The target is a YlxR domain-containing protein from an unclassified member of the Chloroflexota. Its binding site spans strands rich in arginine, the neighbouring loops and a helical surface.

Target sequence: MPQKRTPIRTCVGCGAERAKRELVRIVRTPEGTVVADATGKRSGRGAYLDPSPDCLDKGLAGGKLDHALDLQTPIAEEDRARLEEDVRRLAEERKKVLEIRR

The starting binder is a nanobody (VHH) of 119 residues: QVKLQESGGGLVQPGGSLRLSCASSVPLNENFKMGWYRQAPGKQRELVAGISGSGTPNYADSVKGRFTISRDDAKNTVFLQMNSLTTEDTAVYYCNAVRRSGNDNDAYWGQGTQVTVSS

The predicted pose of the binder on its target:
């Protein structure tokens, strides 16, 4: 079997390079809905955020996520609030993985 | 690795114009969405303008009609023409690339170039 390294991805908020499994994936589904992707396997266009509170704040603001996901219209405020809650919950799990690796 | 280098920043009077350039270390193609962000002191970095791999631009409301983003993939360069500048446009401007790789996107940032609009 070929040996494989964990893929490296960059944080939309700050540009930090991290192993893919240590980041939070956010996906624009084929229907245009933006959701947190806990498994990494949801269909659609993905972008990644470092789980630190600072990067979450930066990446969820300023249209960065919208730009990275190639959205045609901004995420509605109600959907953004729900998305942010889900993203922060998933980020807590990813921070535990990061702490173990330190 | 994708490296981005901005240039063209500087000091300009209100009402003036500047043209920013961003050179990419790798060939740009339809898999790259390019953009300009800016960050004023004490504020979060915000999107100013983006341009898709197919050349379709989008703008923040605050700059629409004054700024124009364009790309020249043959020269691996993206431009931001900034007209009718005001002091509210003072910030460090950052080039950004979003590369499509399968179902995922990666983001890359330049180091920034300072734009100062002052009398």
């Amino acid at each position: 079997m070929p040996q494989k390294r964990t893929p490296i991805r960059t944080c939309v908020g700050c540009g930090a390079e991290r192993a893919k499994r240590e980041l939070v994936r956010i996906v624009r589904t084929p229907e245009g809905t933006v959701v947190a992707d806990a498994t990494g396997k949801r269909s659609g266009r993905g972008a990644y955020l470092d789980p630190s509170p600072d990067c979450l704040d930066k990446g969820l603001a300023g249209g960065k996520l919208d730009h990275a996901l190639d959205l045609q219209t901004p995420i509605a405020e109600e959907d953004r609030a729900r998305l942010e809650e889900d993203v922060r919950r998933l980020a807590e799990e990813r921070k535990k993985v990061l702490e173990i690796r330190r | 690795q994708v490296k981005l280098q901005e240039s063209g920043g500087g000091l300009v009077q209100p009402g003036g114009s500047l043209r920013l350039s961003c050179a990419s270390s790798v060939p740009l193609n339809e898999n790259f969405k390019m953009g300009w962000y800016r960050q004023a002191p004490g504020k979060q970095r915000e999107l100013v303008a983006g341009i898709s791999g197919s050349g379709t631009p989008n703008y923040a409301d605050s700059v629409k009609g004054r700024f124009t983003i364009s790309r020249d993939d043959a020269k691996n360069t993206v431009f931001l023409q900034m007209n009718s500048l005001t002091t509210e446009d003072t910030a460090v401007y950052y080039c950004n690339a979003v590369r499509r790789s399968g179902n995922d996107n990666d983001a890359y940032w330049g180091q920034g170039t300072q734009v100062t609009v002052s009398s």

All structures and binding effects described here are inferred by computation, not observed. Residues are numbered sequentially along each chain, without an antibody scheme. Each mutant is made from, and compared with, the best design so far, called the parent.

The first replacement, V98I, lies in the binder's third complementarity-determining region (CDR3), where valine rests against target A68. Carrying V98I, the nanobody is predicted to bind more strongly than the parent. Isoleucine reaches target H67 as well as A68, and binder A107 gains contact with target V12. The extra carbon probably fills space against the helix. This mutant becomes the parent.

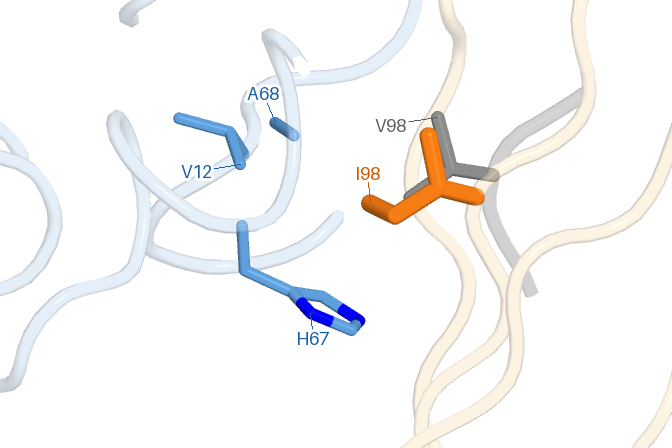
V98I with target V12, H67 and A68, showing the old side chain in gray, the new one in orange and target residues in blue. In every panel, a dashed line is a polar contact in that particular model; the description keeps to bonds found in a majority of the models.

D106E lengthens a CDR3 aspartate that forms a salt bridge with target R9 and hydrogen bonds with the backbone and side chain of target T10. With the parent as the baseline, D106E lowers predicted affinity. Glutamate keeps the salt bridge and backbone bond but loses the T10 side chain, while binder D104 loses its own bridge to R9. Charge alone seems insufficient without the shorter reach of aspartate.

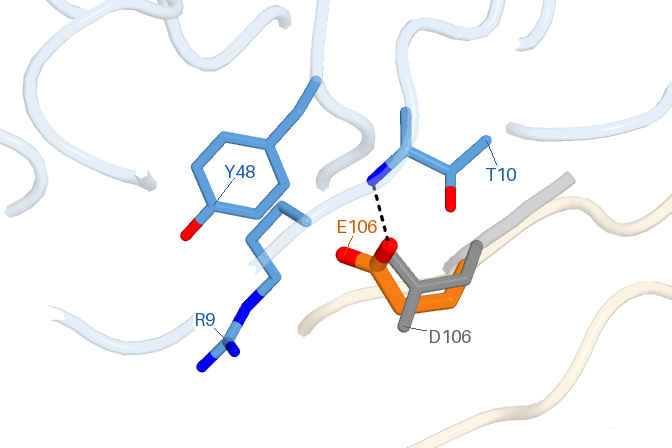
D106E with target R9, T10 and Y48.

D104T replaces another CDR3 aspartate, which pairs with target R9 and R25 and hydrogen-bonds to target Y48 and the G46 backbone. The replacement is computed to be highly unfavorable for binding. No reliable bound arrangement emerges, so new contacts cannot be assigned. A neutral threonine presumably cannot stand in for a carboxylate shared between arginines.

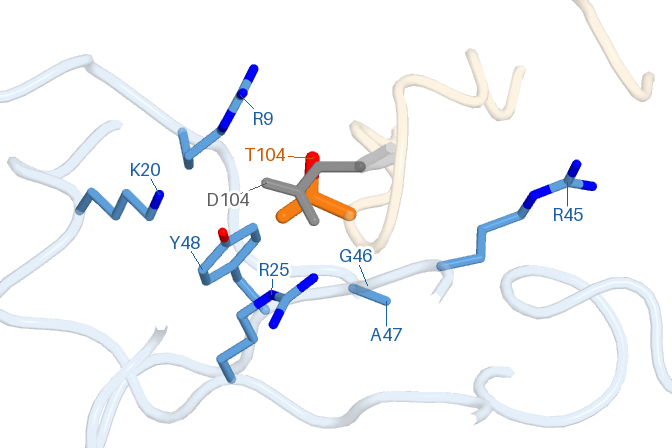
D104T laid onto the parent's pose, with target residues including R9, R25, G46 and Y48.

G35K introduces a long, basic side chain in CDR1, where glycine only grazes target H67. Set against the parent, this mutant shows inferior modelled binding. The lysine finds no stable partner, and binder K33 loses its contacts with H67, although binder Y37 gains a hydrogen bond there. The added bulk may disturb its neighbours.

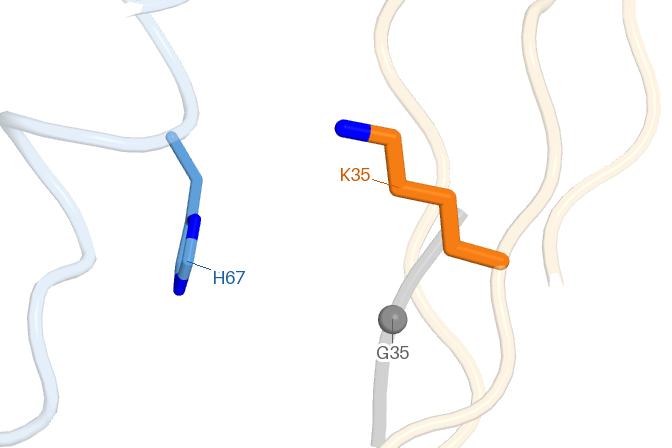
G35K beside target H67.

N103R alters a CDR3 residue whose contact is a main-chain hydrogen bond with the backbone of target G46. The predicted affinity conferred by N103R exceeds that of the parent. Arginine preserves this bond and adds others to the backbone of target G40 and R42. Its long reach and multiple hydrogen-bond donors appear to suit this loop well enough to offset the like charge of nearby target R25. The parent is now V98I/N103R.

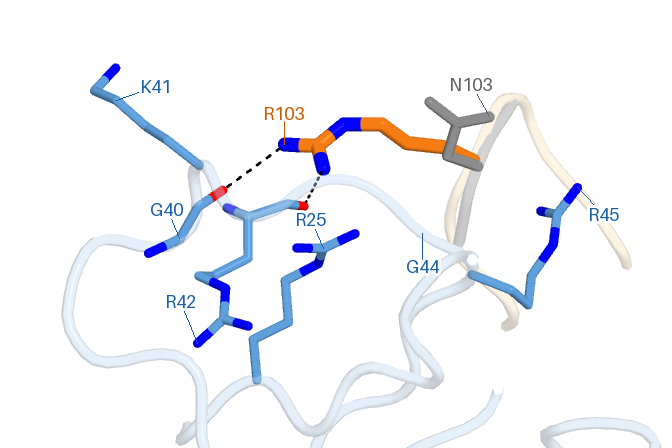
N103R with target residues including R25, G40, R42 and R45.

D106S puts a small hydroxyl group in place of the carboxylate that engages target R9 and T10. In brief, the predicted outcome is much worse. Serine makes no persistent contact with the target, and adjacent binder A107 loses target V12, suggesting that the aspartate also holds this stretch of CDR3 in place.

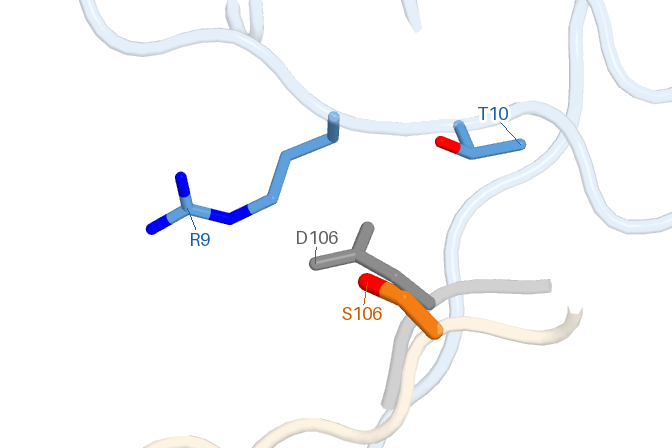
D106S with target R9 and T10.

S101E adds an acid at a CDR3 serine that lightly brushes target R9 and R45. With this replacement, the nanobody is expected to be a far weaker binder than the parent. Glutamate forms a salt bridge with R9, but binder D104 loses its bridge to that residue, and binder N105 loses a hydrogen bond to target R45. The larger side chain may gain its contact by unsettling a more valuable network.

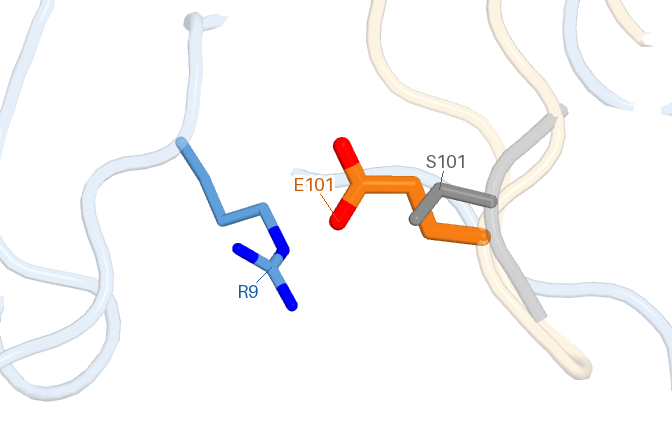
S101E beside target R9.

A107W enlarges a CDR3 alanine that lies against target V12 and hydrogen-bonds through its backbone to target T10. Relative to the parent, A107W sharply lowers computed affinity. The mutant cannot be placed on the target with confidence, plausibly because an indole ring does not fit where the main chain approaches so closely.

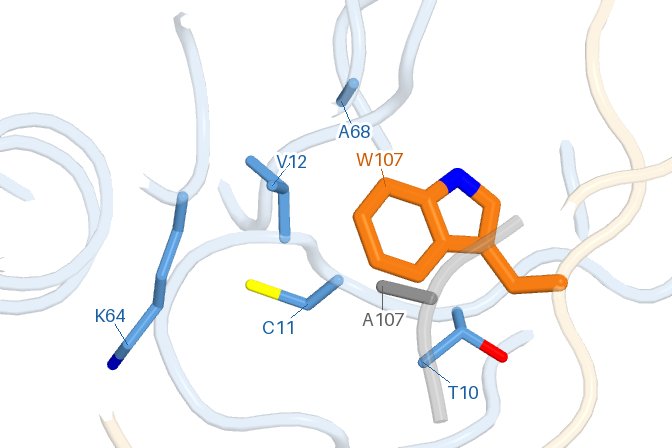
A107W with target T10, C11, V12, K64 and A68.

R100Y exchanges a CDR3 arginine that touches target R45 despite their shared positive charge. The replacement is predicted to be strongly unfavorable for binding. No dependable complex results, and the parent's contacts do not explain why, since removing a like charge might have been expected to help.

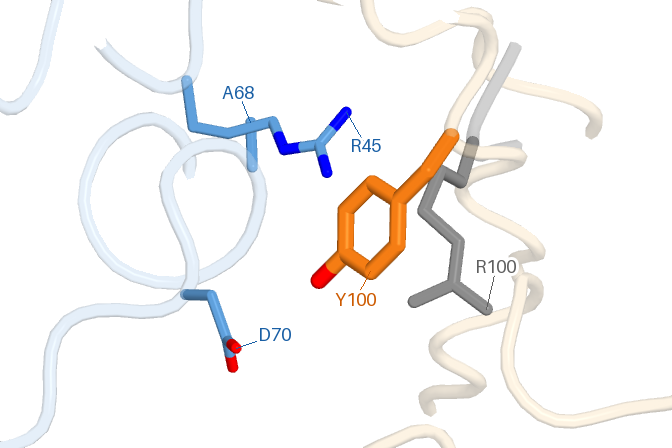
R100Y with target R45, A68 and D70.

K33R retains the charge of a CDR1 lysine that lies along target H67, hydrogen-bonds to its backbone and pairs with target D70. Compared with the parent, the mutant has far inferior modelled binding. Arginine keeps both polar interactions but no longer packs against H67. In the binder framework, L47 loses target G62 and H67, and Y37 loses target K64. The broader guanidinium group probably disrupts the close fit around the helix.

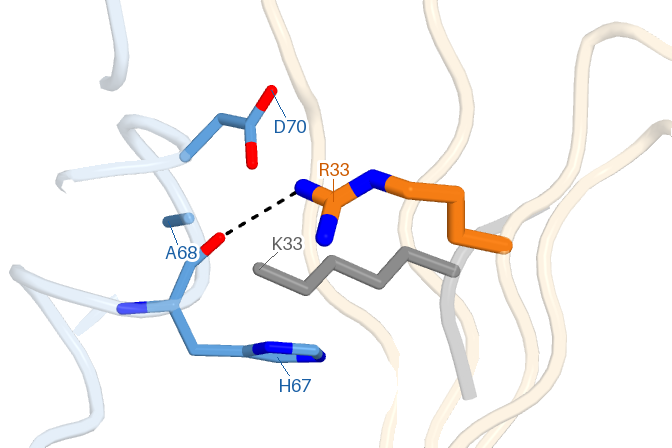
K33R with target H67, A68 and D70.

D106R reverses the charge of the binder aspartate that contacts target R9 and T10. The expected affinity trails that of the parent by a wide margin. The binding mode becomes uncertain, which is consistent with turning an attraction to R9 into a repulsion while also lengthening the side chain.

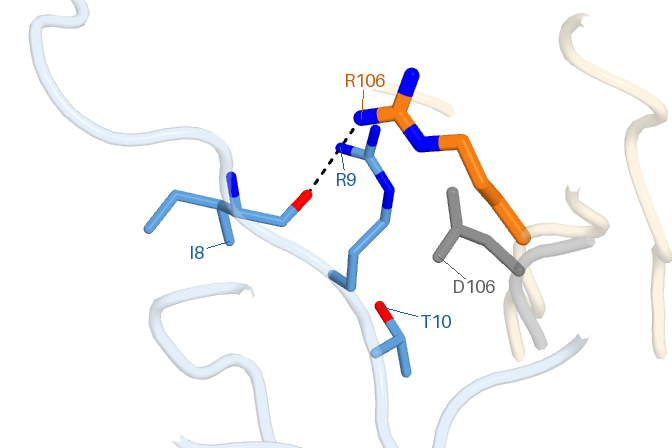
D106R with target I8, R9 and T10.

D104K places a lysine where the binder's aspartate meets target R9, R25, G46 and Y48. Put simply, predicted binding is far worse. No well-defined complex is obtained. Lysine cannot form the aspartate's salt bridges and is probably repelled by the same arginines.

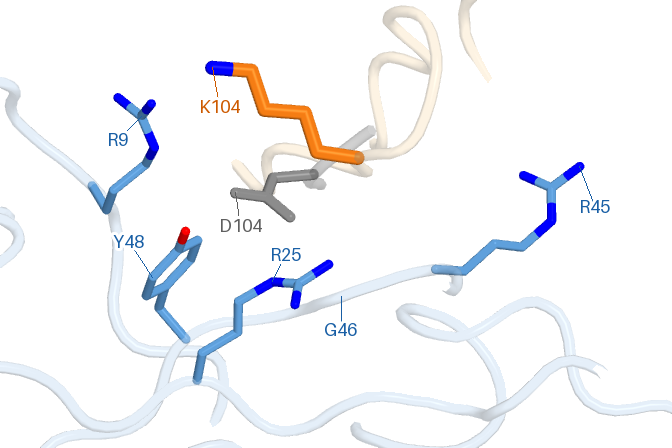
D104K with target R9, R25, R45, G46 and Y48.

N105Y replaces a CDR3 asparagine that hydrogen-bonds to target R45 and the A68 backbone, and pairs main chain to main chain with target G46. Carrying N105Y, the nanobody is predicted to bind much more weakly than the parent. Tyrosine keeps the G46 bond and touches target R45, A68 and L69, but the other hydrogen bonds disappear. The ring may be too large to sit comfortably between strand and helix.

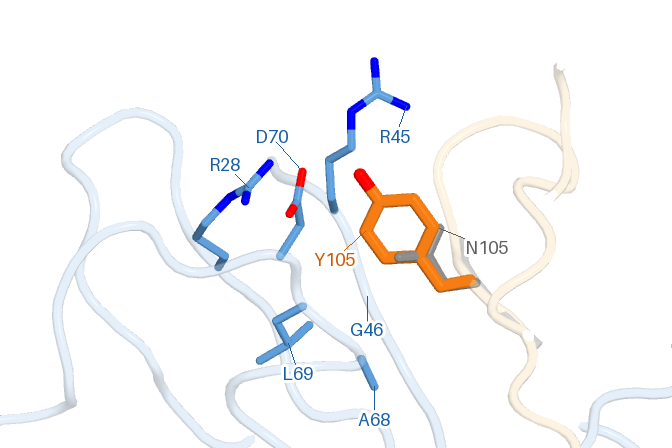
N105Y with target residues including R45, G46, A68 and L69.

D104G removes the binder side chain that links target R9, R25 and Y48. Taking the parent as the baseline, D104G greatly reduces modelled affinity, and no trustworthy placement is found. Threonine, lysine and glycine differ widely yet fare alike, which points to the missing carboxylate as the common cause.

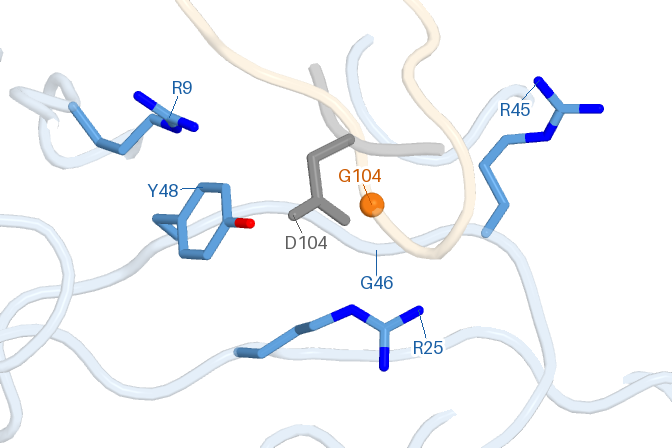
D104G with target R9, R25, R45, G46 and Y48.

N105V substitutes a branched, nonpolar residue for the asparagine that bonds to target R45, G46 and A68. The replacement is computed to be favorable for binding. Valine gives up the hydrogen bonds to R45 and A68, but keeps the main-chain bond to G46 and nestles against target R45 and A47. Binder D104 also gains a bond to the G46 backbone. Together with the tyrosine result, this suggests that compact packing matters more here than side-chain polarity, perhaps aided by valine's preference for an extended backbone. N105V is carried into the parent.

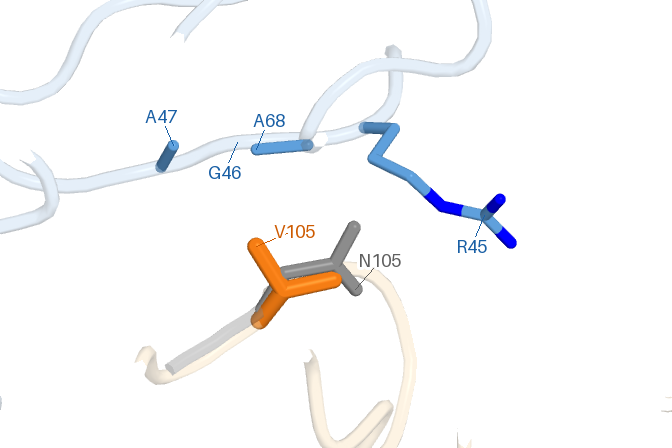
N105V with target R45, G46, A47 and A68.

S101W installs a large aromatic group at the CDR3 serine, which now makes only marginal contact with target R9. Set against the parent, this mutant is far inferior in predicted binding. Tryptophan likewise scarcely reaches R9, while binder Y37, Q44 and L47 lose contacts with target K64, A61 and G62, respectively. As with glutamate, a larger residue here may alter how the loop and framework settle on the target.

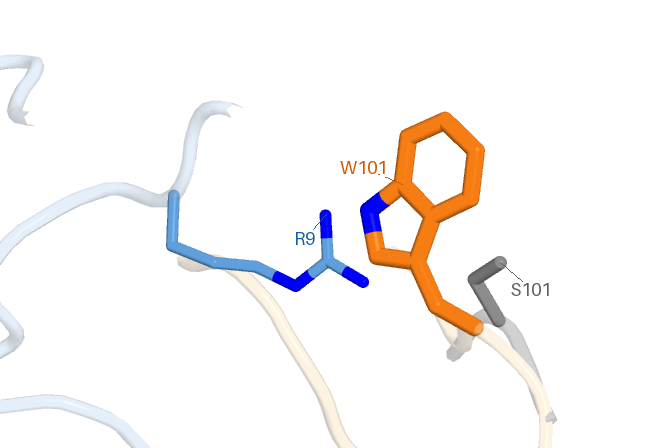
S101W beside target R9.

The best design overall is V98I/N103R/N105V, which is predicted to bind far better than the starting nanobody and has a confidently modelled interface.

Final sequence: QVKLQESGGGLVQPGGSLRLSCASSVPLNENFKMGWYRQAPGKQRELVAGISGSGTPNYADSVKGRFTISRDDAKNTVFLQMNSLTTEDTAVYYCNAIRRSGRDVDAYWGQGTQVTVSS

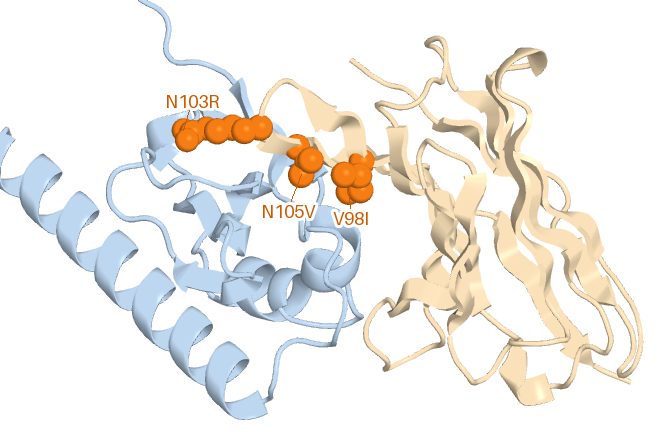
The final complex, with the target in pale blue, the binder in pale orange and the side chains changed by V98I/N103R/N105V as orange spheres.

Against this target, the predictions favor a CDR3 anchored by short acidic side chains: D104 facing target R9, R25 and Y48, and D106 facing target R9 and T10. Around these, they favor an arginine at binder position 103 that reaches the target's loop backbone, and modest aliphatic residues, with valine at 105 against the strand and isoleucine at 98 against the helix. Binder K33, supported by framework Y37 and L47, completes the fit around target H67. Binder S101 and A107 are best left small, and R100 is best retained, although its role is unexplained. The predictions disfavor neutralizing or reversing either aspartate and adding large side chains at binder positions 35, 101, 105 or 107. Even the charge-preserving D106E and K33R reduce computed affinity, so this surface appears to select for side-chain length and shape as well as charge.